User: The target is a DUF4258 domain-containing protein from Eubacteriales.

Target sequence: MNFDKLKELCRLSRIKWSKHALERMQERNIRRDDVKNCIMHGEIIENYPDDFPHPSCLIYGYTINDRSVIHVVVSCNGENIGIITAYFPDSDEFENDLKTRKR

Starting minibinder: MSKERLKEEFDRLLRERMRSSMVVRLKELLERLLRMSDEELRKVLISYFKNMHAWATRELRKEIIAEIETNPEFLEIGRRVIRELASQ

The two are predicted to dock like this:
């Protein structure tokens, strides 16, 4: 995944927010600005080249106000970012750095 | 987890993942999935479950991925789910 392209699309507000993704964000108290902040200032920690219909990646970053660690999964079709999901990671899935997936 | 419960969770989670996809022509994309070889579809399904940690526990996802890799029944369930979604 080309992270510079994702940031460019995010700056242009080329983000598709499906109803399903927005419902999950509401359940988790994650705002659209938190997702944007994660994309603009975060880092890609996993790539999913086999995702369909478009490749996706996992981005580690921070919420905008309280700087909590947040994970955002995004896809890109070349024209728009699609938000697949967003969540607050925990130590059940990730090591203490919240970037390295536990084996 | 029993095999039957695991199949039920796979079915449910796959439907949730498909709903989160950003698709312009959903039916057309589902038909593309139906035309995939077993190997191609297996890769897609495994990729989906690798990035579903927000929907399912690590252990559940690992169990499902293992079944997708080795059990043709899970691939058959995946195709059935895709066919059902394509018919809506």
């Amino acid at each position: 995944m080309n992270f510079d392209k994702l940031k460019e699309l995010c700056r242009l507000s080329r983000i598709k927010w499906s109803k399903h993704a927005l419902e999950r964000m509401q359940e988790r108290n994650i705002r659209r600005d938190d997702v944007k902040n994660c994309i603009m200032h975060g880092e890609i920690i996993e790539n999913y080249p086999d995702d369909f219909p478009h490749p996706s990646c996992l981005i580690y970053g921070y919420t905008i106000n309280d700087r909590s660690v947040i994970h955002v999964v995004v896809s890109c079709n070349g024209e728009n970012i699609g938000i697949i999901t967003a969540y607050f990671p925990d130590s059940d899935e990730f090591e203490n750095d919240l970037k390295t997936r536990k084996r | 987890m029993s095999k039957e419960r695991l199949k039920e969770e796979f079915d449910r989670l796959l439907r949730e993942r498909m709903r989160s996809s950003m698709v312009v022509r959903l039916k057309e994309l589902l038909e593309r999935l139906l035309r995939m070889s077993d190997e191609e579809l297996r890769k897609v399904l495994i990729s989906y479950f690798k990035n579903m940690h927000a929907w399912a526990t690590r252990e559940l996802r690992k169990e499902i991925i293992a079944e997708i890799e080795t059990n043709p029944e899970f691939l058959e369930i995946g195709r059935r789910v895709i066919r059902e979604l394509a018919s809506q």

Advisor: All structures and effects on binding described here are computed from predictions of the interface, not measured.

User: Is there any binding benefit from Tyr48Leu?

Advisor: None; it is predicted to be a large liability. In the binder's third helix, Tyr48 lies against target Phe52 and hydrogen-bonds to its backbone. With leucine, no reliable bound arrangement emerges, perhaps because it offers neither a ring nor a hydroxyl. The starting design remains the running best.

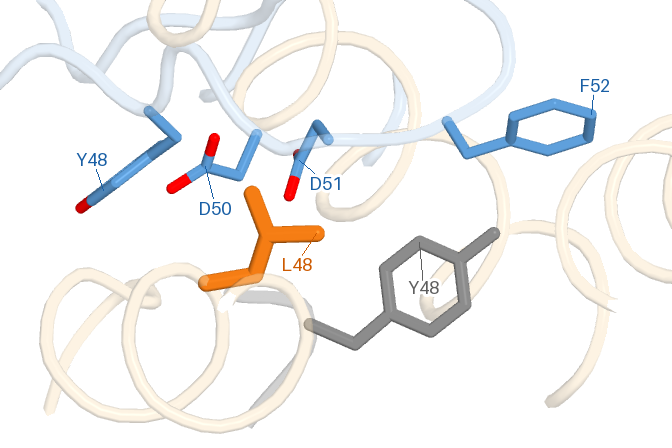
Tyr48Leu is overlaid on the earlier pose, with the old side chain gray, the new one orange, and target Tyr48, Asp50, Asp51 and Phe52 blue. In every panel, a dashed line is a polar contact in that particular model; the description keeps to bonds found in a majority of the models.

User: Following Arg61Lys, how does the binder compare with the running best?

Advisor: It is predicted to bind comparably, so arginine stays. Either side chain on the fourth helix forms a salt bridge with target Glu93 while sitting near the positive charge of target Arg101. Conserving the charge probably explains the tie, despite some shifts in neighboring contacts.

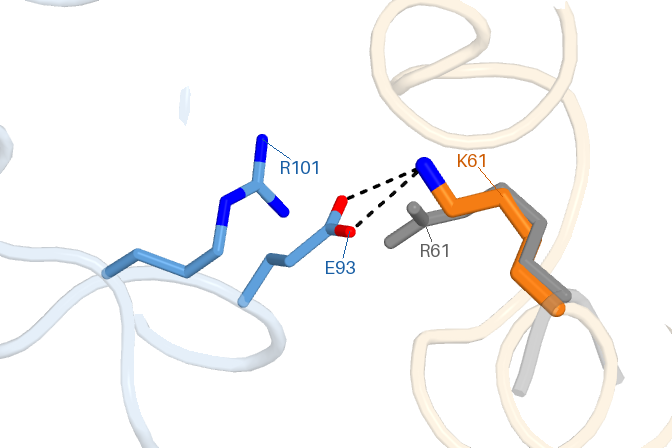
Arg61Lys is shown with target Glu93 and Arg101.

User: Is the Met22Leu variant a tighter or a looser binder?

Advisor: Neither; predicted affinity is about the same, and methionine stays. From a binder loop, Met22 touches target Lys16, Trp17, Ser18 and Gly82. Leucine has no lasting contact, which suggests that this patch contributes little.

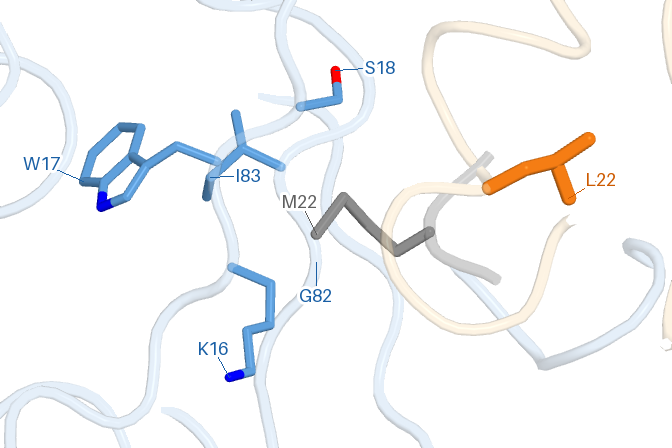
Met22Leu is shown with target Lys16, Trp17, Ser18 and Gly82.

User: Does Met36Trp improve binding, or is it a liability?

Advisor: It is neutral in the prediction and is not kept. Both residues reach target Phe52 from a loop, but binder Arg32 loses its contact with that ring in the variant. Extra bulk here seems to add nothing overall.

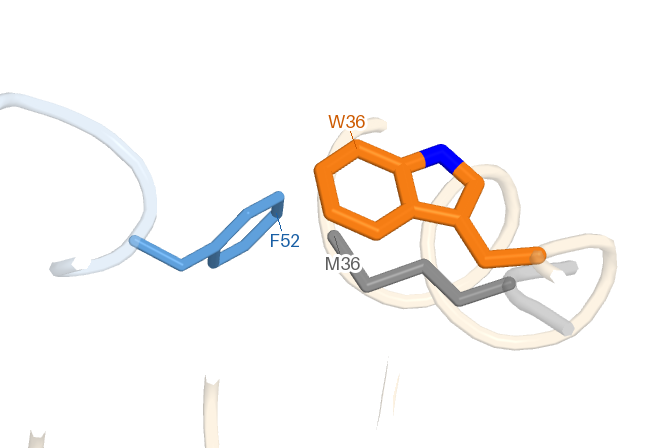
Met36Trp is shown beside target Phe52.

User: How does a variant with Arg17Pro, Leu29Pro and Arg58His fare?

Advisor: It fares far worse in the prediction and is dropped. Originally, binder Arg17 pairs with target Asp51, binder Leu29 rests on target Phe52 and Pro53, and binder Arg58 meets target Glu93, Lys102 and Arg103. The variant cannot be placed with confidence. Prolines could disrupt the first and second helices, but this step cannot separate the three mutations.

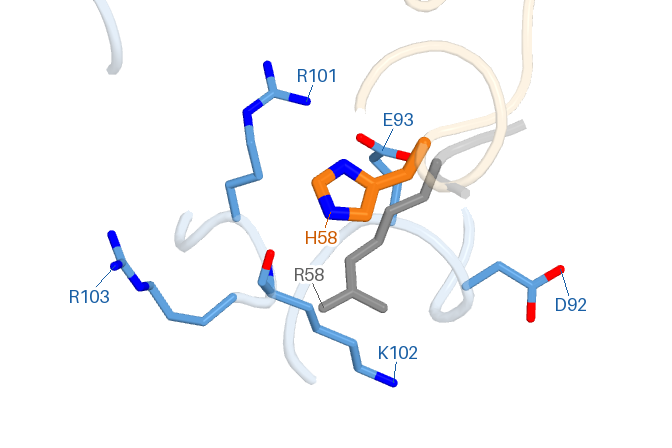
Arg58His is overlaid on the earlier pose near target Glu93, Lys102 and Arg103.

User: Any benefit from Arg58Asn alone?

Advisor: No predicted benefit and no harm, so it is not carried forward. On the fourth helix, arginine hydrogen-bonds to the backbone of target Lys102 and Arg103, whereas the shorter asparagine bonds to target Glu93 and Arg101. Binder Arg61 loses its salt bridge, and binder Lys50 and His53 gain contacts with target Tyr48. The gains and losses may roughly cancel.

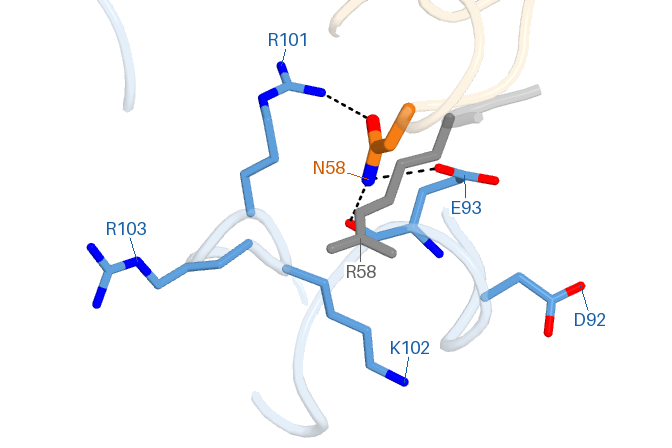
Arg58Asn is shown with target Glu93, Arg101, Lys102 and Arg103.

User: After Glu16Asp, Arg17Pro and Arg61Met, how does binding compare?

Advisor: The variant is predicted to bind worse than the running best and is set aside. Binder Glu16, on the first helix, has no stable target contact to lose, but the two arginines form salt bridges with target Asp51 and Glu93. Their uncharged replacements cannot, which is a plausible cause, although the variant's placement is uncertain and no mutation is isolated.

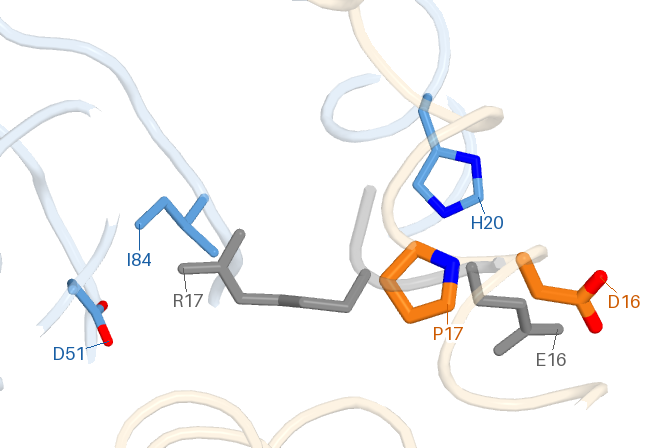
Arg17Pro and Glu16Asp are overlaid on the earlier pose near target His20, Asp51 and Ile84.

User: Does His53Val make the binder tighter or looser?

Advisor: Much looser, by prediction, so histidine stays. This binder loop residue hydrogen-bonds to target Tyr87 and nestles against it and target Glu93. Valine yields no dependable complex, possibly because a short, branched side chain cannot stand in for a flat, polar ring.

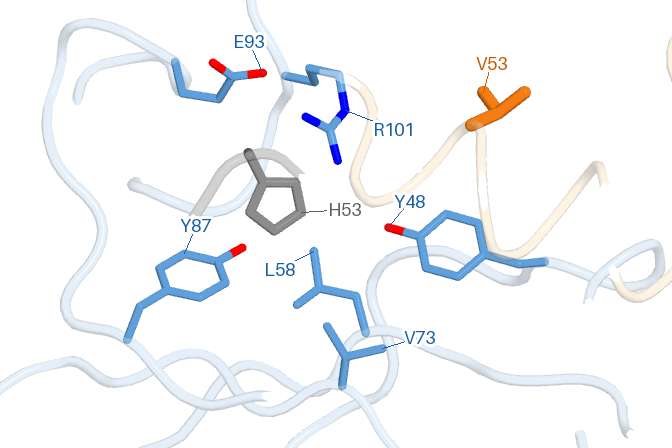
His53Val is overlaid on the earlier pose near target Tyr48, Tyr87 and Glu93.

User: Is Tyr48Phe an improvement or a liability?

Advisor: It is a predicted liability and is not kept. Phenylalanine retains the ring of binder Tyr48 but lacks the hydroxyl that bonds to the backbone of target Phe52, and the binding mode becomes uncertain. The setback is smaller than with leucine, suggesting that ring and hydroxyl both contribute.

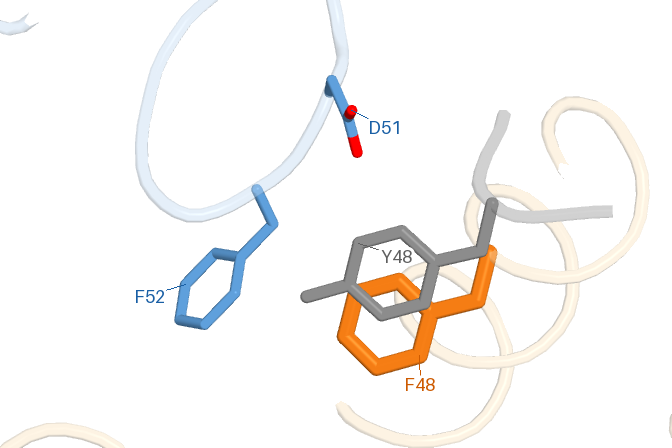
Tyr48Phe is shown with target Asp51 and Phe52.

User: How does His53Ile fare against the target?

Advisor: Far worse than the running best, as modelled, and it is discarded. Isoleucine cannot reproduce histidine's hydrogen bond to target Tyr87, and no trustworthy pose results. It is larger than valine yet also does poorly, so ring shape or polarity probably matters more here than hydrophobic bulk.

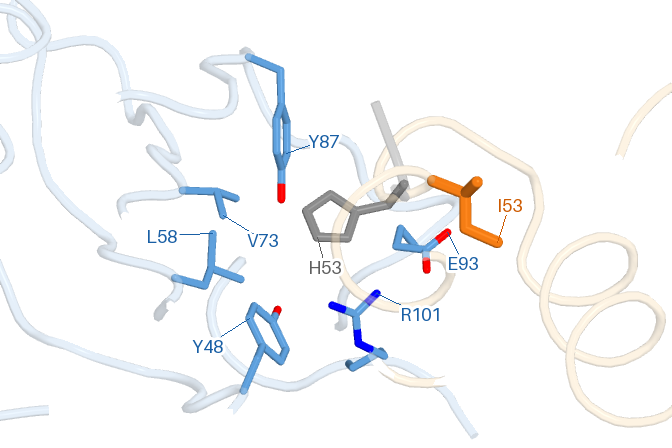
His53Ile is overlaid on the earlier pose near target Tyr48, Tyr87 and Glu93.

User: Does Arg17Gln bring any binding benefit?

Advisor: None; the predicted loss is large, and arginine stays. From the first helix, binder Arg17 forms a salt bridge with target Asp51 and leans on target Ile84. Glutamine suits helices but is neutral and shorter, and the variant has no convincing placement. That points to a need for arginine's charge, its reach or both.

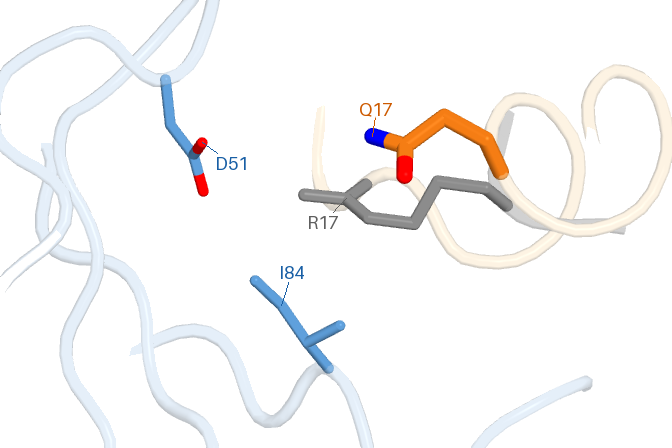
Arg17Gln is shown with target Asp51 and Ile84.

User: Following Leu26Ser, Trp55Tyr and Arg58Pro, how does the binder compare?

Advisor: It is predicted to bind far better and becomes the running best, with all three mutations carried forward. Binder loop position 26 has no persistent target contact before or after. At loop position 55, tryptophan's contact with target Thr85 gives way to tyrosine's with target Arg24. Binder Pro58 still touches target Glu93 but gives up arginine's hydrogen bonds to the target's tail.

Elsewhere, binder Ser20, Val23 and Tyr48 gain contacts with target Ile84, Phe52 and Asp51, respectively, while binder His53 loses touch with target Glu93. Proline may stiffen the beginning of the fourth helix, and serine may let its loop settle differently, but no single mutation can take the credit.

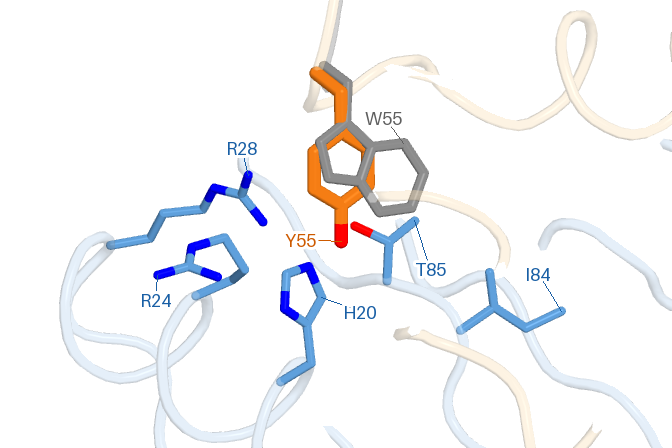
Trp55Tyr is shown with target Arg24, Arg28 and Thr85.

User: Relative to that running best, is Tyr55Ala tighter or looser?

Advisor: Tighter, by prediction, making it the new running best. Alanine gives up tyrosine's contact with target Arg24 and makes no steady one of its own, and a hydrogen bond from binder His53 to target Arg101 also disappears. These contacts do not explain the gain, though a large side chain appears unnecessary at this loop position.

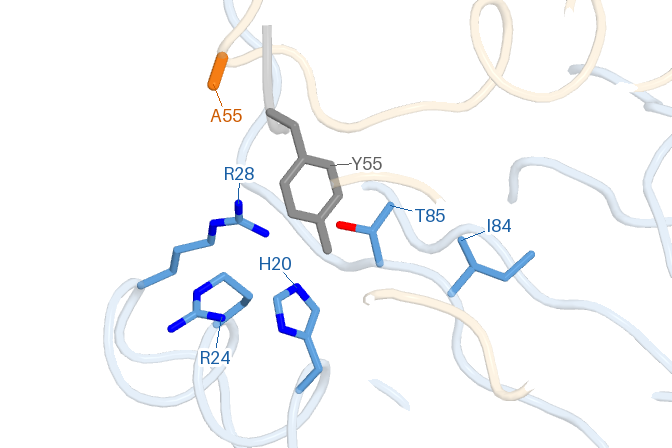
Tyr55Ala is shown with target Arg24, Arg28 and Thr85.

User: Do Arg17Tyr, Arg32Ile and Lys62Asp together improve binding, or are they a liability?

Advisor: They are a large predicted liability and are dropped. In the running best, binder Arg17 pairs with target Asp51, Arg32 on the binder's second helix lies against target Phe52, and Lys62 on its fourth only grazes target Lys102 and Arg103. The variant has no reliable pose. Losing the salt bridge would fit the Arg17Gln result, but the other mutations may contribute.

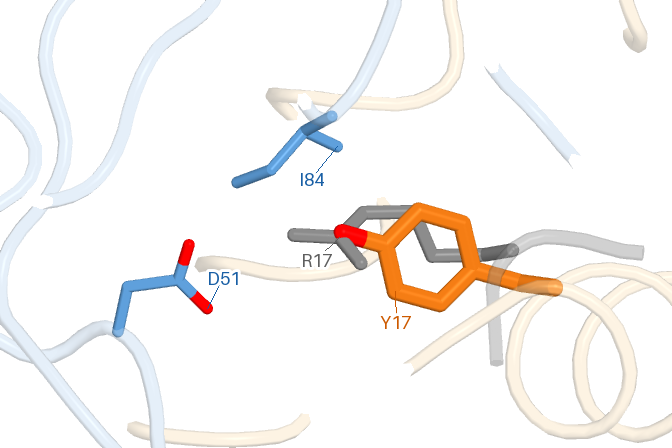
Arg17Tyr is shown with target Asp51 and Ile84.

User: How does Asn51Lys fare?

Advisor: It fares worse in the prediction, so asparagine stays. On the third helix, binder Asn51 hydrogen-bonds to target Asp51 and Ser56 and fits against target Tyr48 and Val73. Lysine gains a salt bridge with target Asp51 and reaches target Ile84, but loses target Ser56 and Val73. Binder Arg19, Ser20 and Met22 also lose contacts. A new charge pair apparently cannot make up for a compact, polar fit.

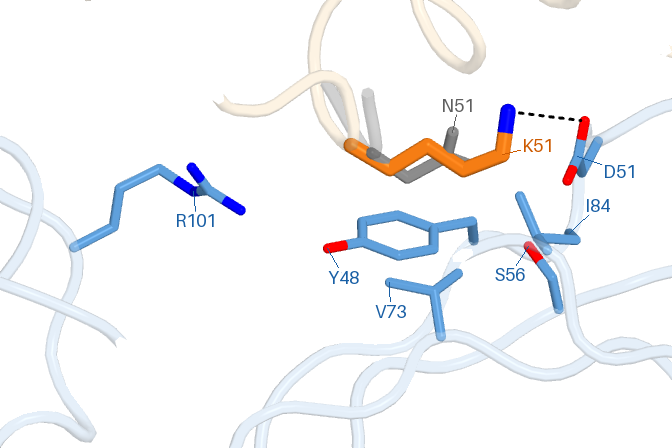
Asn51Lys is shown with target Tyr48, Asp51, Ser56, Val73 and Ile84.

User: Any benefit from combining Tyr48Leu, Lys62Ser and Asn71Asp?

Advisor: None; predicted binding is far worse, and the running best stands. Binder Tyr48 touches target Asp51 and Phe52 and bonds to the latter's backbone, whereas binder Lys62 only brushes the target and Asn71, in a binder loop, has no consistent contact. The variant's placement is unresolved. Tyr48Leu is the likeliest cause, since it is also damaging alone in the starting design.

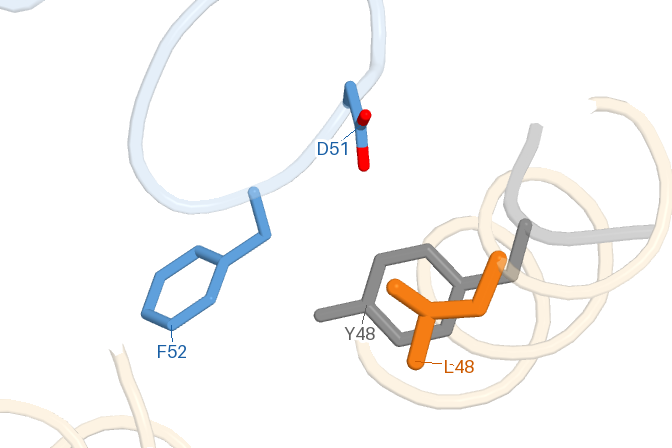
Tyr48Leu is shown with target Asp51 and Phe52.

User: Which design is best overall?

Advisor: The one carrying Leu26Ser, Trp55Ala and Arg58Pro relative to the start. It is predicted to bind far better than the starting design, with a confidently modelled interface.

Final sequence: MSKERLKEEFDRLLRERMRSSMVVRSKELLERLLRMSDEELRKVLISYFKNMHAAATPELRKEIIAEIETNPEFLEIGRRVIRELASQ

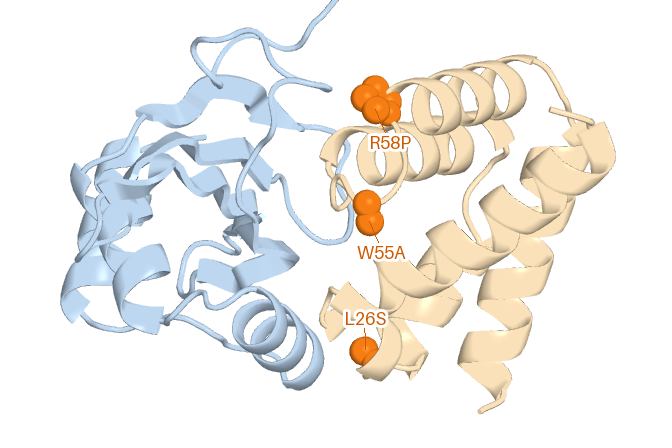
The whole final complex is shown with the target pale blue, the binder pale orange and the side chains that differ from the start as orange spheres.

User: What does this target want from a binder?

Advisor: The predictions favor an interface centered on target Asp51 and Phe52. On the binder, that means arginine at 17 for the salt bridge, tyrosine at 48 for its ring and hydroxyl, and a compact asparagine at 51 for hydrogen bonds. Histidine is favored at binder position 53 against target Tyr87, although their hydrogen bond is absent from the final model. Binder Ser47 also bonds to target Asp51, and binder Val23, Leu29, Arg32, Leu33, Met36 and Val44 surround target Phe52, though most of these are untested individually.

The predictions also favor binder Ser26 and Pro58 in combination with a small residue at 55, and they tolerate Met22Leu, Met36Trp and Arg61Lys in the starting design. They argue against replacing binder Arg17 or Tyr48, putting valine or isoleucine at 53, or lengthening position 51 to lysine.